# Refining a nanobody against a Streptomyces RelE/ParE family toxin

The nanobody in this tutorial covers a patch of β-strands and adjoining loops on a RelE/ParE family toxin from a Streptomyces type II toxin-antitoxin system. The patch mixes charged side chains, hydrophobic ones and exposed backbone. Nothing here comes from an assay: all structures and effects on binding are a model's predictions.

Target sequence: MSRRRLQYAPPADQARDAMETALRTRFDAGMRRLADDPYGHGSAAIDKDRERREATVAGVVIRYYVSESVLTVTVVRIVYF

Starting nanobody: QVQLVESGGGLVQPGGSLRLSCAASGFSFSSSNVVAMGWFRQAPGQGLEAVAAIAGITGATYYADSVKGRFTISRDNSKNTLYLQMNSLRAEDTAVYYCAAAIEDEDDGDNLYGYWGQGTLVTVSS

The two are predicted to dock like this:
Amino acid sequence: MSRRRLQYAPPADQARDAMETALRTRFDAGMRRLADDPYGHGSAAIDKDRERREATVAGVVIRYYVSESVLTVTVVRIVYF
Amino acid sequence: QVQLVESGGGLVQPGGSLRLSCAASGFSFSSSNVVAMGWFRQAPGQGLEAVAAIAGITGATYYADSVKGRFTISRDNSKNTLYLQMNSLRAEDTAVYYCAAAIEDEDDGDNLYGYWGQGTLVTVSS
Repeated sequence: MSRRRLQYAPPADQARDAMETALRTRFDAGMRRLADDPYGHGSAAIDKDRERREATVAGVVIRYYVSESVLTVTVVRIVYF
Repeated sequence: QVQLVESGGGLVQPGGSLRLSCAASGFSFSSSNVVAMGWFRQAPGQGLEAVAAIAGITGATYYADSVKGRFTISRDNSKNTLYLQMNSLRAEDTAVYYCAAAIEDEDDGDNLYGYWGQGTLVTVSS
């Protein structure tokens, strides 16, 4: 299975950077697992677009794109407490 | 215009139960623009504390450690209403409870809850 590159759009990257260290560590570990299985259990398509997805990682709600043509997972929205 | 209105607060004895409601208007819970809905609380003289949240598409839930096993967040999309069932209430649950929504739009592209209700007071006292 080809590894997918994980990347963050600027607003999501800023939100990730603002996490407390313990949360960011758990979040990053969960995101590596998500990138290996981005269509997996706990993920759902948005508006019936298989490539636009929502999941929860370490208690954090994310929205992301999966591109099979360039093998990327791009996080575009992060919402947490 | 987006509006959230909480109800169901009141005075209850320790060990009791309450169900809070949050009626939404100006948007639909079934809209894909809704990223998350949640309940927050603020005790007198304290900061804002996140209590529970539910993800817009997946329905995955999150609870603060202090309320796990006692509180349940749920929603009824047909009534456009969010609920918080609070069981086994304790004095430290006394607070104003707020309903909040994270909704995607161009003017509010932040990764935060941007829409809030007025709050409903829950008092747990013997």

At the outset, the binder's CDR1 loop lies over target Arg63, CDR2 runs alongside target Glu54, and CDR3 reaches target Arg77 and Val79. Each step mutates the reference, meaning the best nanobody so far, and is judged against it.

## 1. Thr58Leu

Thr58Leu, in CDR2, underperforms the starting design in silico. Like threonine, leucine makes a backbone hydrogen bond to target Glu54, and it also reaches the toxin's Gly42, Ala44 and Ala55. However, binder Glu104 loses its salt bridge to target Arg77, which may outweigh the added contact. Thr58 stays.

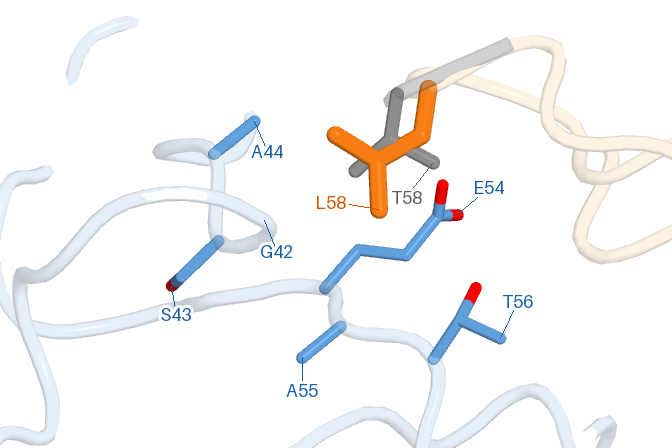
Thr58Leu near target Gly42, Ala44 and Glu54, with the old side chain gray, the new one orange and target residues blue. These views use one predicted model apiece and draw its polar contacts as dashes; some don't hold up in repeat predictions, and the text doesn't count them.

## 2. Tyr62Asn

With Tyr62Asn in CDR2, the design outperforms the reference in silico. Tyrosine rests against target Phe81; asparagine keeps that contact and adds a hydrogen bond to the backbone of target Gly59. A short amide seems well placed to meet this loop, and the mutation is carried forward.

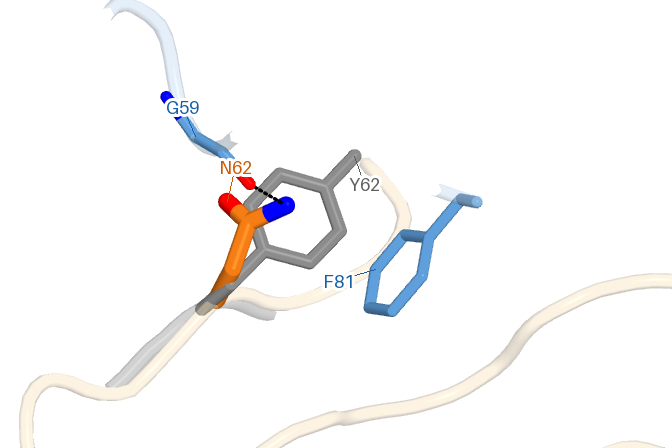
Tyr62Asn with target Gly59 and Phe81.

## 3. Ala100Ile and Gly114Phe

The CDR3 pair Ala100Ile and Gly114Phe outperforms the reference in silico. Neither original residue touches the toxin consistently. Now Ile100 meets target Phe81, and Phe114 meets both target Val79 and Phe81. Binder framework residue Phe40 also reaches Phe81, while binder Ala102 and Tyr113 let go of Val79. Better burial of this hydrophobic patch probably explains the gain, though neither mutation is tested alone. Both join the reference.

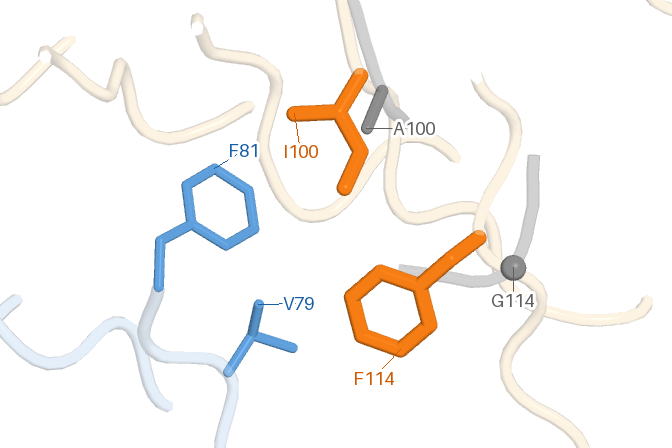
Ala100Ile and Gly114Phe with target Val79 and Phe81.

## 4. Gly109Asp and Asn111Lys

Gly109Asp and Asn111Lys, in CDR3, roughly match the reference in silico. Aspartate turns a marginal contact with target Arg77 into a backbone hydrogen bond, while lysine only grazes that arginine, as asparagine does. Neither new charge forms a salt bridge with the toxin, which may be why little changes. The pair is not kept.

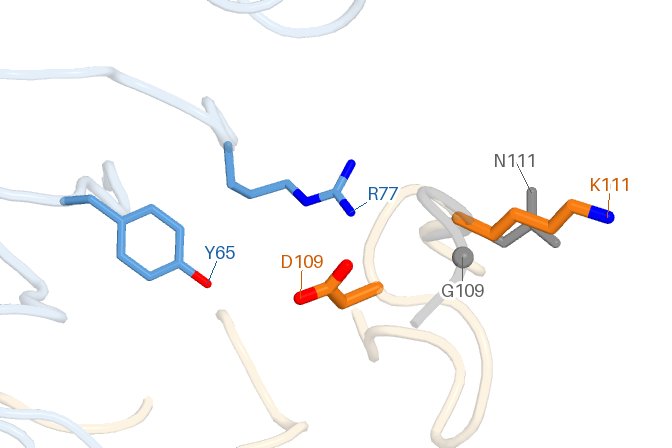
Gly109Asp and Asn111Lys near target Tyr65 and Arg77, with the old binder overlaid on the new pose.

## 5. Thr58Leu and Gly109Asp

Combining Thr58Leu with Gly109Asp underperforms by a wide margin in silico. Leu58 keeps its backbone bond to target Glu54 but leans toward target Ser43, Ala44 and Ala55. Asp109 again makes a backbone bond to target Arg77, while binder Val35 loses touch with that arginine. Leucine is also unfavorable in step 1, but the contacts do not explain so large a drop. The reference stands.

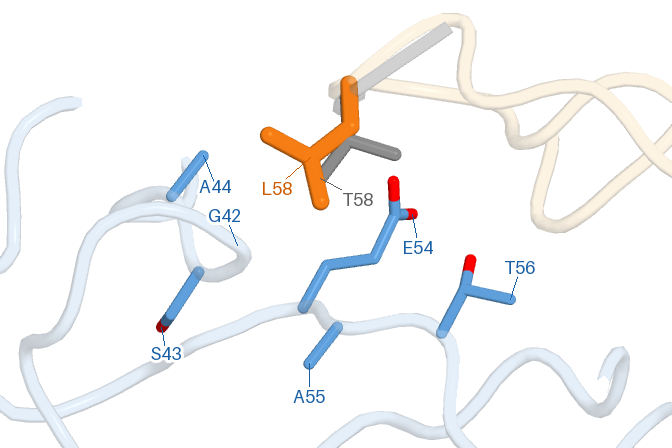
Thr58Leu beside target Ser43, Ala44, Glu54 and Ala55.

## 6. Gly38Met, Ile57Lys and Glu104Trp

Gly38Met, Ile57Lys and Glu104Trp, one in each CDR, underperform severely in silico. The mutant cannot be placed reliably on the toxin, so only the old contacts offer clues. Gly38 sits at the fringe of target Phe81, Ile57 lies against target Ile46 and Glu54, and Glu104 forms salt bridges with target Arg52, Arg63 and Arg77. Crowding, a charge in a nonpolar contact and the missing acid could each contribute. All are discarded.

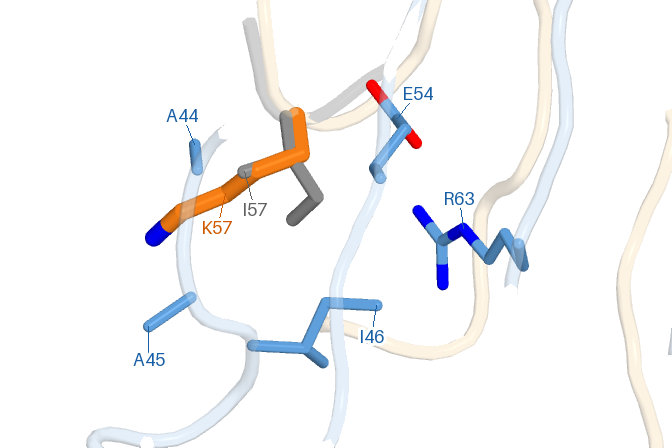
Ile57Lys near target Ile46, Glu54 and Arg63.

## 7. Phe29Leu, Ala53Trp and Asn111Lys

Together, Phe29Leu, Ala53Trp and Asn111Lys outperform the reference in silico. In CDR2, tryptophan retains alanine's contact with target Phe81 and adds a hydrogen bond to the backbone of target Gly59. CDR1 position 29 makes no lasting contact either way, and position 111 still only skims target Arg77. The indole, offering both a broad ring and a hydrogen-bond donor, is a plausible contributor, but this step does not isolate it. All three are carried forward.

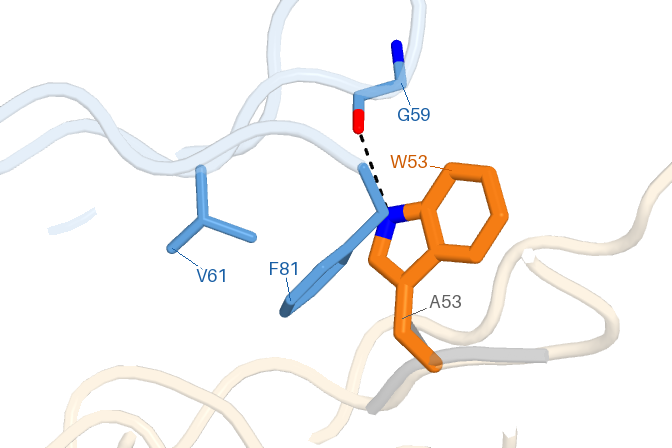
Ala53Trp with target Gly59, Val61 and Phe81.

## 8. Val35Gln, Asn62Gln and Ala102Trp

A design bearing Val35Gln, Asn62Gln and Ala102Trp greatly underperforms in silico. In CDR1, Gln35 stays against target Arg63 and Arg77 but loses valine's contact with target Val79. Gln62 still touches target Gly59. In CDR3, Trp102 spreads over target Val79 and Phe81, while binder Phe114 and Ala36 lose their respective contacts with them. The ring may be displacing neighbors from an already filled patch. None is retained.

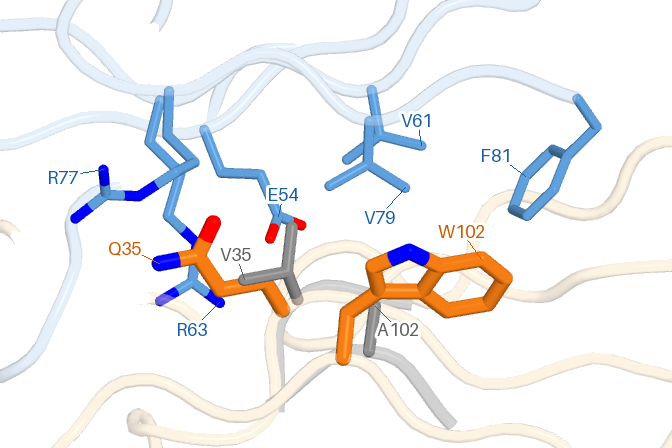
Val35Gln and Ala102Trp among target Arg63, Arg77, Val79 and Phe81.

## 9. Ile100Asn, Lys111Asn and Leu112Lys

In CDR3, Ile100Asn, Lys111Asn and Leu112Lys underperform in silico. Asn100 hardly reaches target Phe81, and position 111 remains peripheral. Lys112 keeps leucine's contact with target Arg77 and adds target Val79, but brings a positive charge beside an arginine. Lost hydrophobic cover and charge repulsion are both plausible costs. The reference is unchanged.

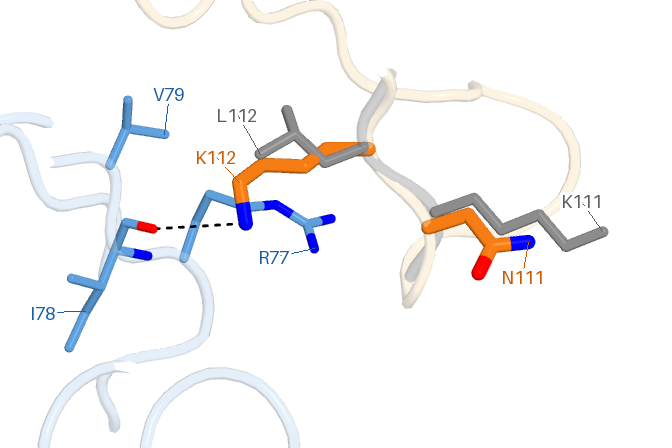
Leu112Lys and Lys111Asn near target Arg77, Ile78 and Val79.

## 10. Asn33Tyr, Val34Tyr and Trp53Leu

Asn33Tyr, Val34Tyr and Trp53Leu underperform in silico and are set aside. The CDR1 tyrosines add no contact: position 33 still brushes target Arg63, and position 34 keeps its backbone bond to it. Leu53 touches target Val61 and Phe81, but its side chain cannot donate tryptophan's hydrogen bond to target Gly59. That may contribute, as may binder Ala36 and Phe114 slipping off the hydrophobic patch.

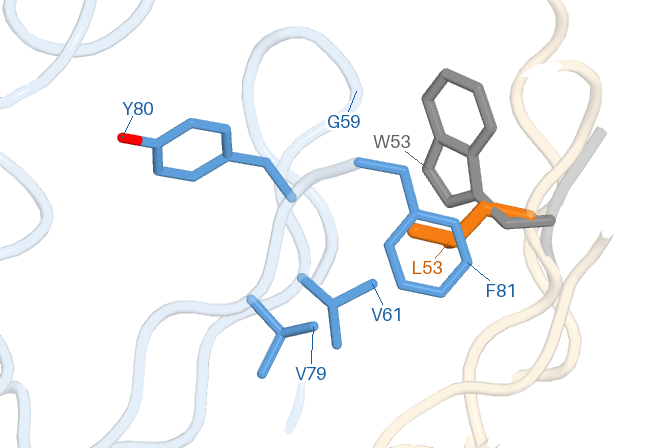
Trp53Leu with target Gly59, Val61 and Phe81.

## 11. Val34Ala and Glu104Tyr

With Val34Ala and Glu104Tyr, the nanobody underperforms in silico. Ala34 preserves the backbone bond to target Arg63. Tyr104 lies against target Arg77 but gives up the salt bridges to the toxin's Arg52, Arg63 and Arg77. Removing the counter-charge for this basic cluster is the likelier cause, although the mutations are not separated. Neither is kept.

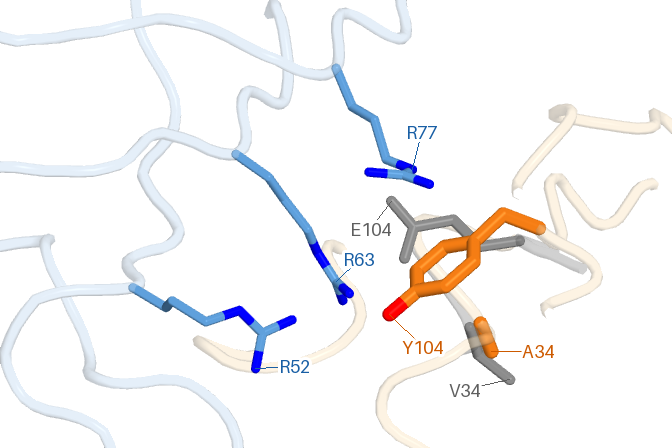
Glu104Tyr and Val34Ala with target Arg52, Arg63 and Arg77.

## 12. Ala36Leu and Gly56Tyr

Ala36Leu in CDR1 and Gly56Tyr in CDR2 together underperform in silico. Leucine extends alanine's contact with target Phe81 to target Val61 and Val79, whereas tyrosine, like glycine, scarcely meets target Glu54 and Arg63. Binder Asn62 loses target Gly59, but the contacts give no clear explanation. Touching more of the toxin does not guarantee a better prediction, and the reference holds.

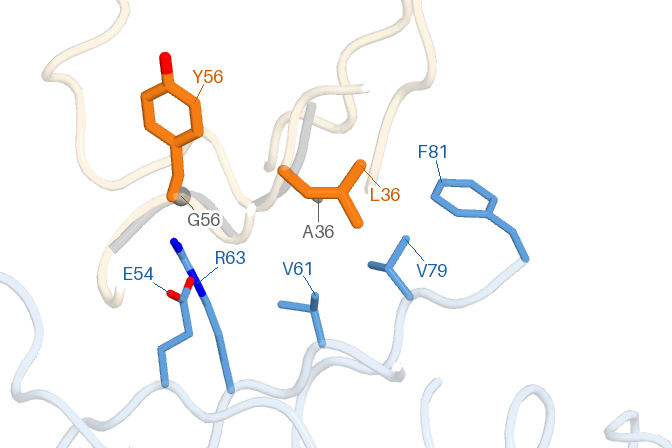
Ala36Leu and Gly56Tyr near target Glu54, Val61, Arg63, Val79 and Phe81.

## 13. Asn62Ser and Leu112Asp

Pairing Asn62Ser with Leu112Asp underperforms in silico. The shorter serine retains only a faint contact with target Gly59. Aspartate might seem a natural partner for target Arg77, yet it loses leucine's contact there, and binder Asp110 loses its backbone bond to the same residue. Position 112 may serve better as a nonpolar support for the arginine. Both mutations are dropped.

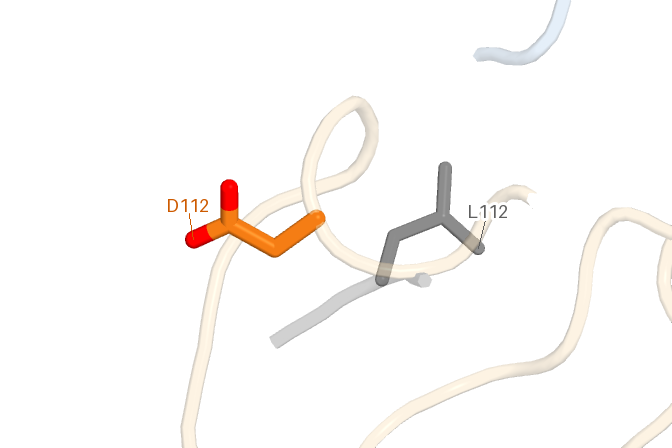
Leu112Asp, with the old binder overlaid on the new pose and no target residue near enough to draw.

## 14. Ser32Met, Trp53Arg and Gly109Tyr

Ser32Met, Trp53Arg and Gly109Tyr underperform heavily in silico. In CDR1, methionine trades serine's hydrogen bond to target Asp47 for contact with that residue and target Ile46. Arg53 bonds to the backbone of target Gly59 and Phe81, and Tyr109 keeps the backbone bond to target Arg77. Elsewhere, binder Ala50, Glu104 and Phe114 lose target Phe81, Arg52 and Val79, respectively. These scattered losses suggest a disturbed overall fit, and the reference remains.

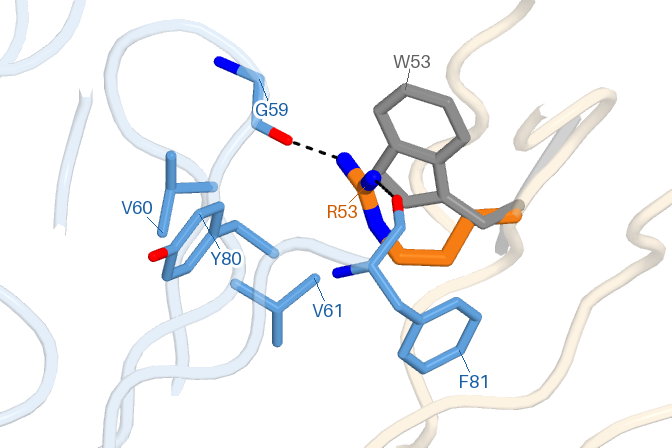
Trp53Arg beside target Gly59, Val61 and Phe81.

## 15. Asp110Ile and Leu112Trp

The CDR3 mutations Asp110Ile and Leu112Trp underperform by a large margin in silico. Both positions keep their contacts with target Arg77, and Ile110 adds target Pro11. However, binder Glu104 loses its salt bridge to target Arg52, and binder Phe114 leaves target Val79. The added hydrophobic bulk may reshape the loop at the expense of its other contacts. Neither is adopted.

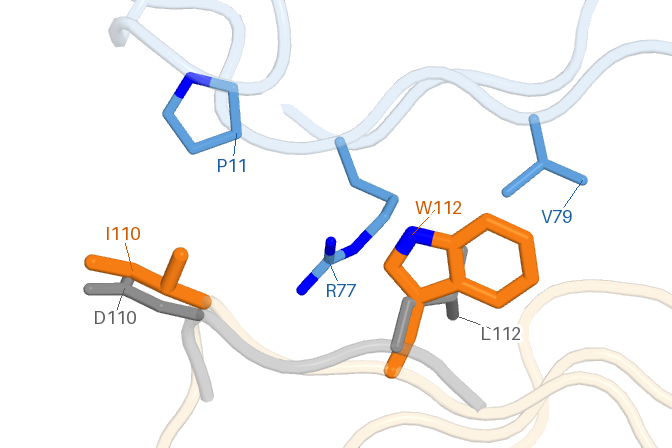
Asp110Ile and Leu112Trp with target Pro11, Arg77 and Val79.

## 16. Trp53Ala, Ile57Val and Asn62Tyr

Trp53Ala, Ile57Val and Asn62Tyr, all in CDR2, underperform in silico. Valine preserves isoleucine's contacts with target Ile46 and Glu54. The other mutations restore starting residues, removing both the hydrogen bond from position 53 and the contact from position 62 to target Gly59. This fits steps 2 and 7, where engaging that loop accompanies improvement. The reference is retained.

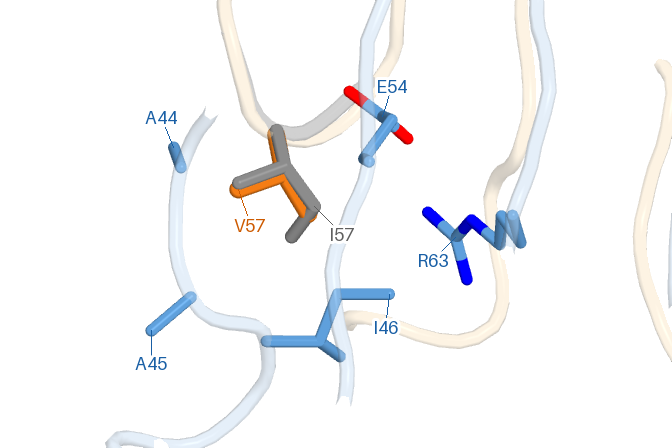
Ile57Val near target Ile46 and Glu54.

## 17. Ile57Arg

On its own, Ile57Arg underperforms in silico. Arginine keeps the contacts with target Glu54 and gains a hydrogen bond to the backbone of target Ala45, but it loses target Ile46 and forms no salt bridge. The nonpolar contact appears to be worth more than the new bond, so Ile57 stays.

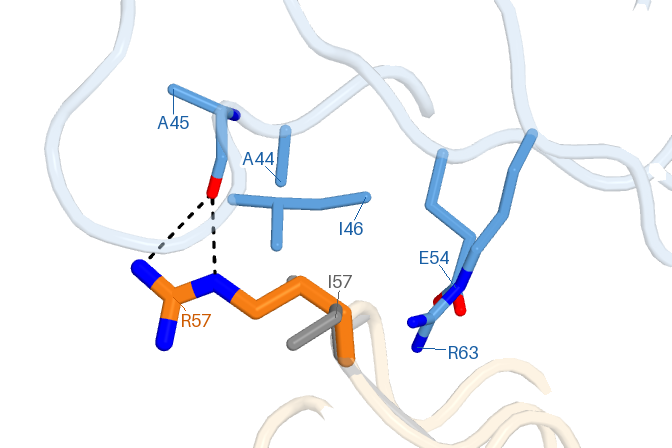
Ile57Arg with target Ala45, Ile46 and Glu54.

## What this target wants from a binder

The best design is the reference established in step 7, which far outperforms the start in silico. It carries Phe29Leu, Ala53Trp, Tyr62Asn, Ala100Ile, Asn111Lys and Gly114Phe, and its interface is predicted with confidence.

Final nanobody: QVQLVESGGGLVQPGGSLRLSCAASGFSLSSSNVVAMGWFRQAPGQGLEAVAWIAGITGATNYADSVKGRFTISRDNSKNTLYLQMNSLRAEDTAVYYCIAAIEDEDDGDKLYFYWGQGTLVTVSS

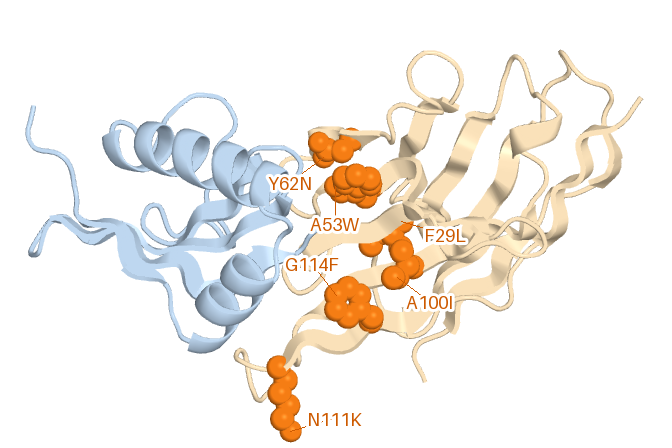
The final complex, with the target pale blue, the binder pale orange and side chains that differ from the start as orange spheres.

The predictions favor hydrophobic cover for target Val79 and Phe81, supplied by binder Val35, Phe40, Trp53, Ile100 and Phe114, with small alanines at 36 and 50. They also favor engaging target Gly59, here through a hydrogen bond from binder Trp53 and contact from the compact Asn62.

For the toxin's Arg52, Arg63 and Arg77, the preferred partner is an acid at binder position 104, supported by leucine at 112 and backbone bonds from 32, 34, 109 and 110. Binder Ser32 offers a hydroxyl to target Asp47, nonpolar Ile57 covers target Ile46, and Ile57 and Thr58 make backbone bonds to target Glu54.

The predictions argue most directly against leucine at binder position 58 and arginine at 57, each tested alone. Combined mutations also suggest avoiding loss of the acid at 104, either charge at 112, polar residues at 35 or 100, and extra bulk at 36, 102 or 112, where a larger side chain may cost its neighbors their contacts.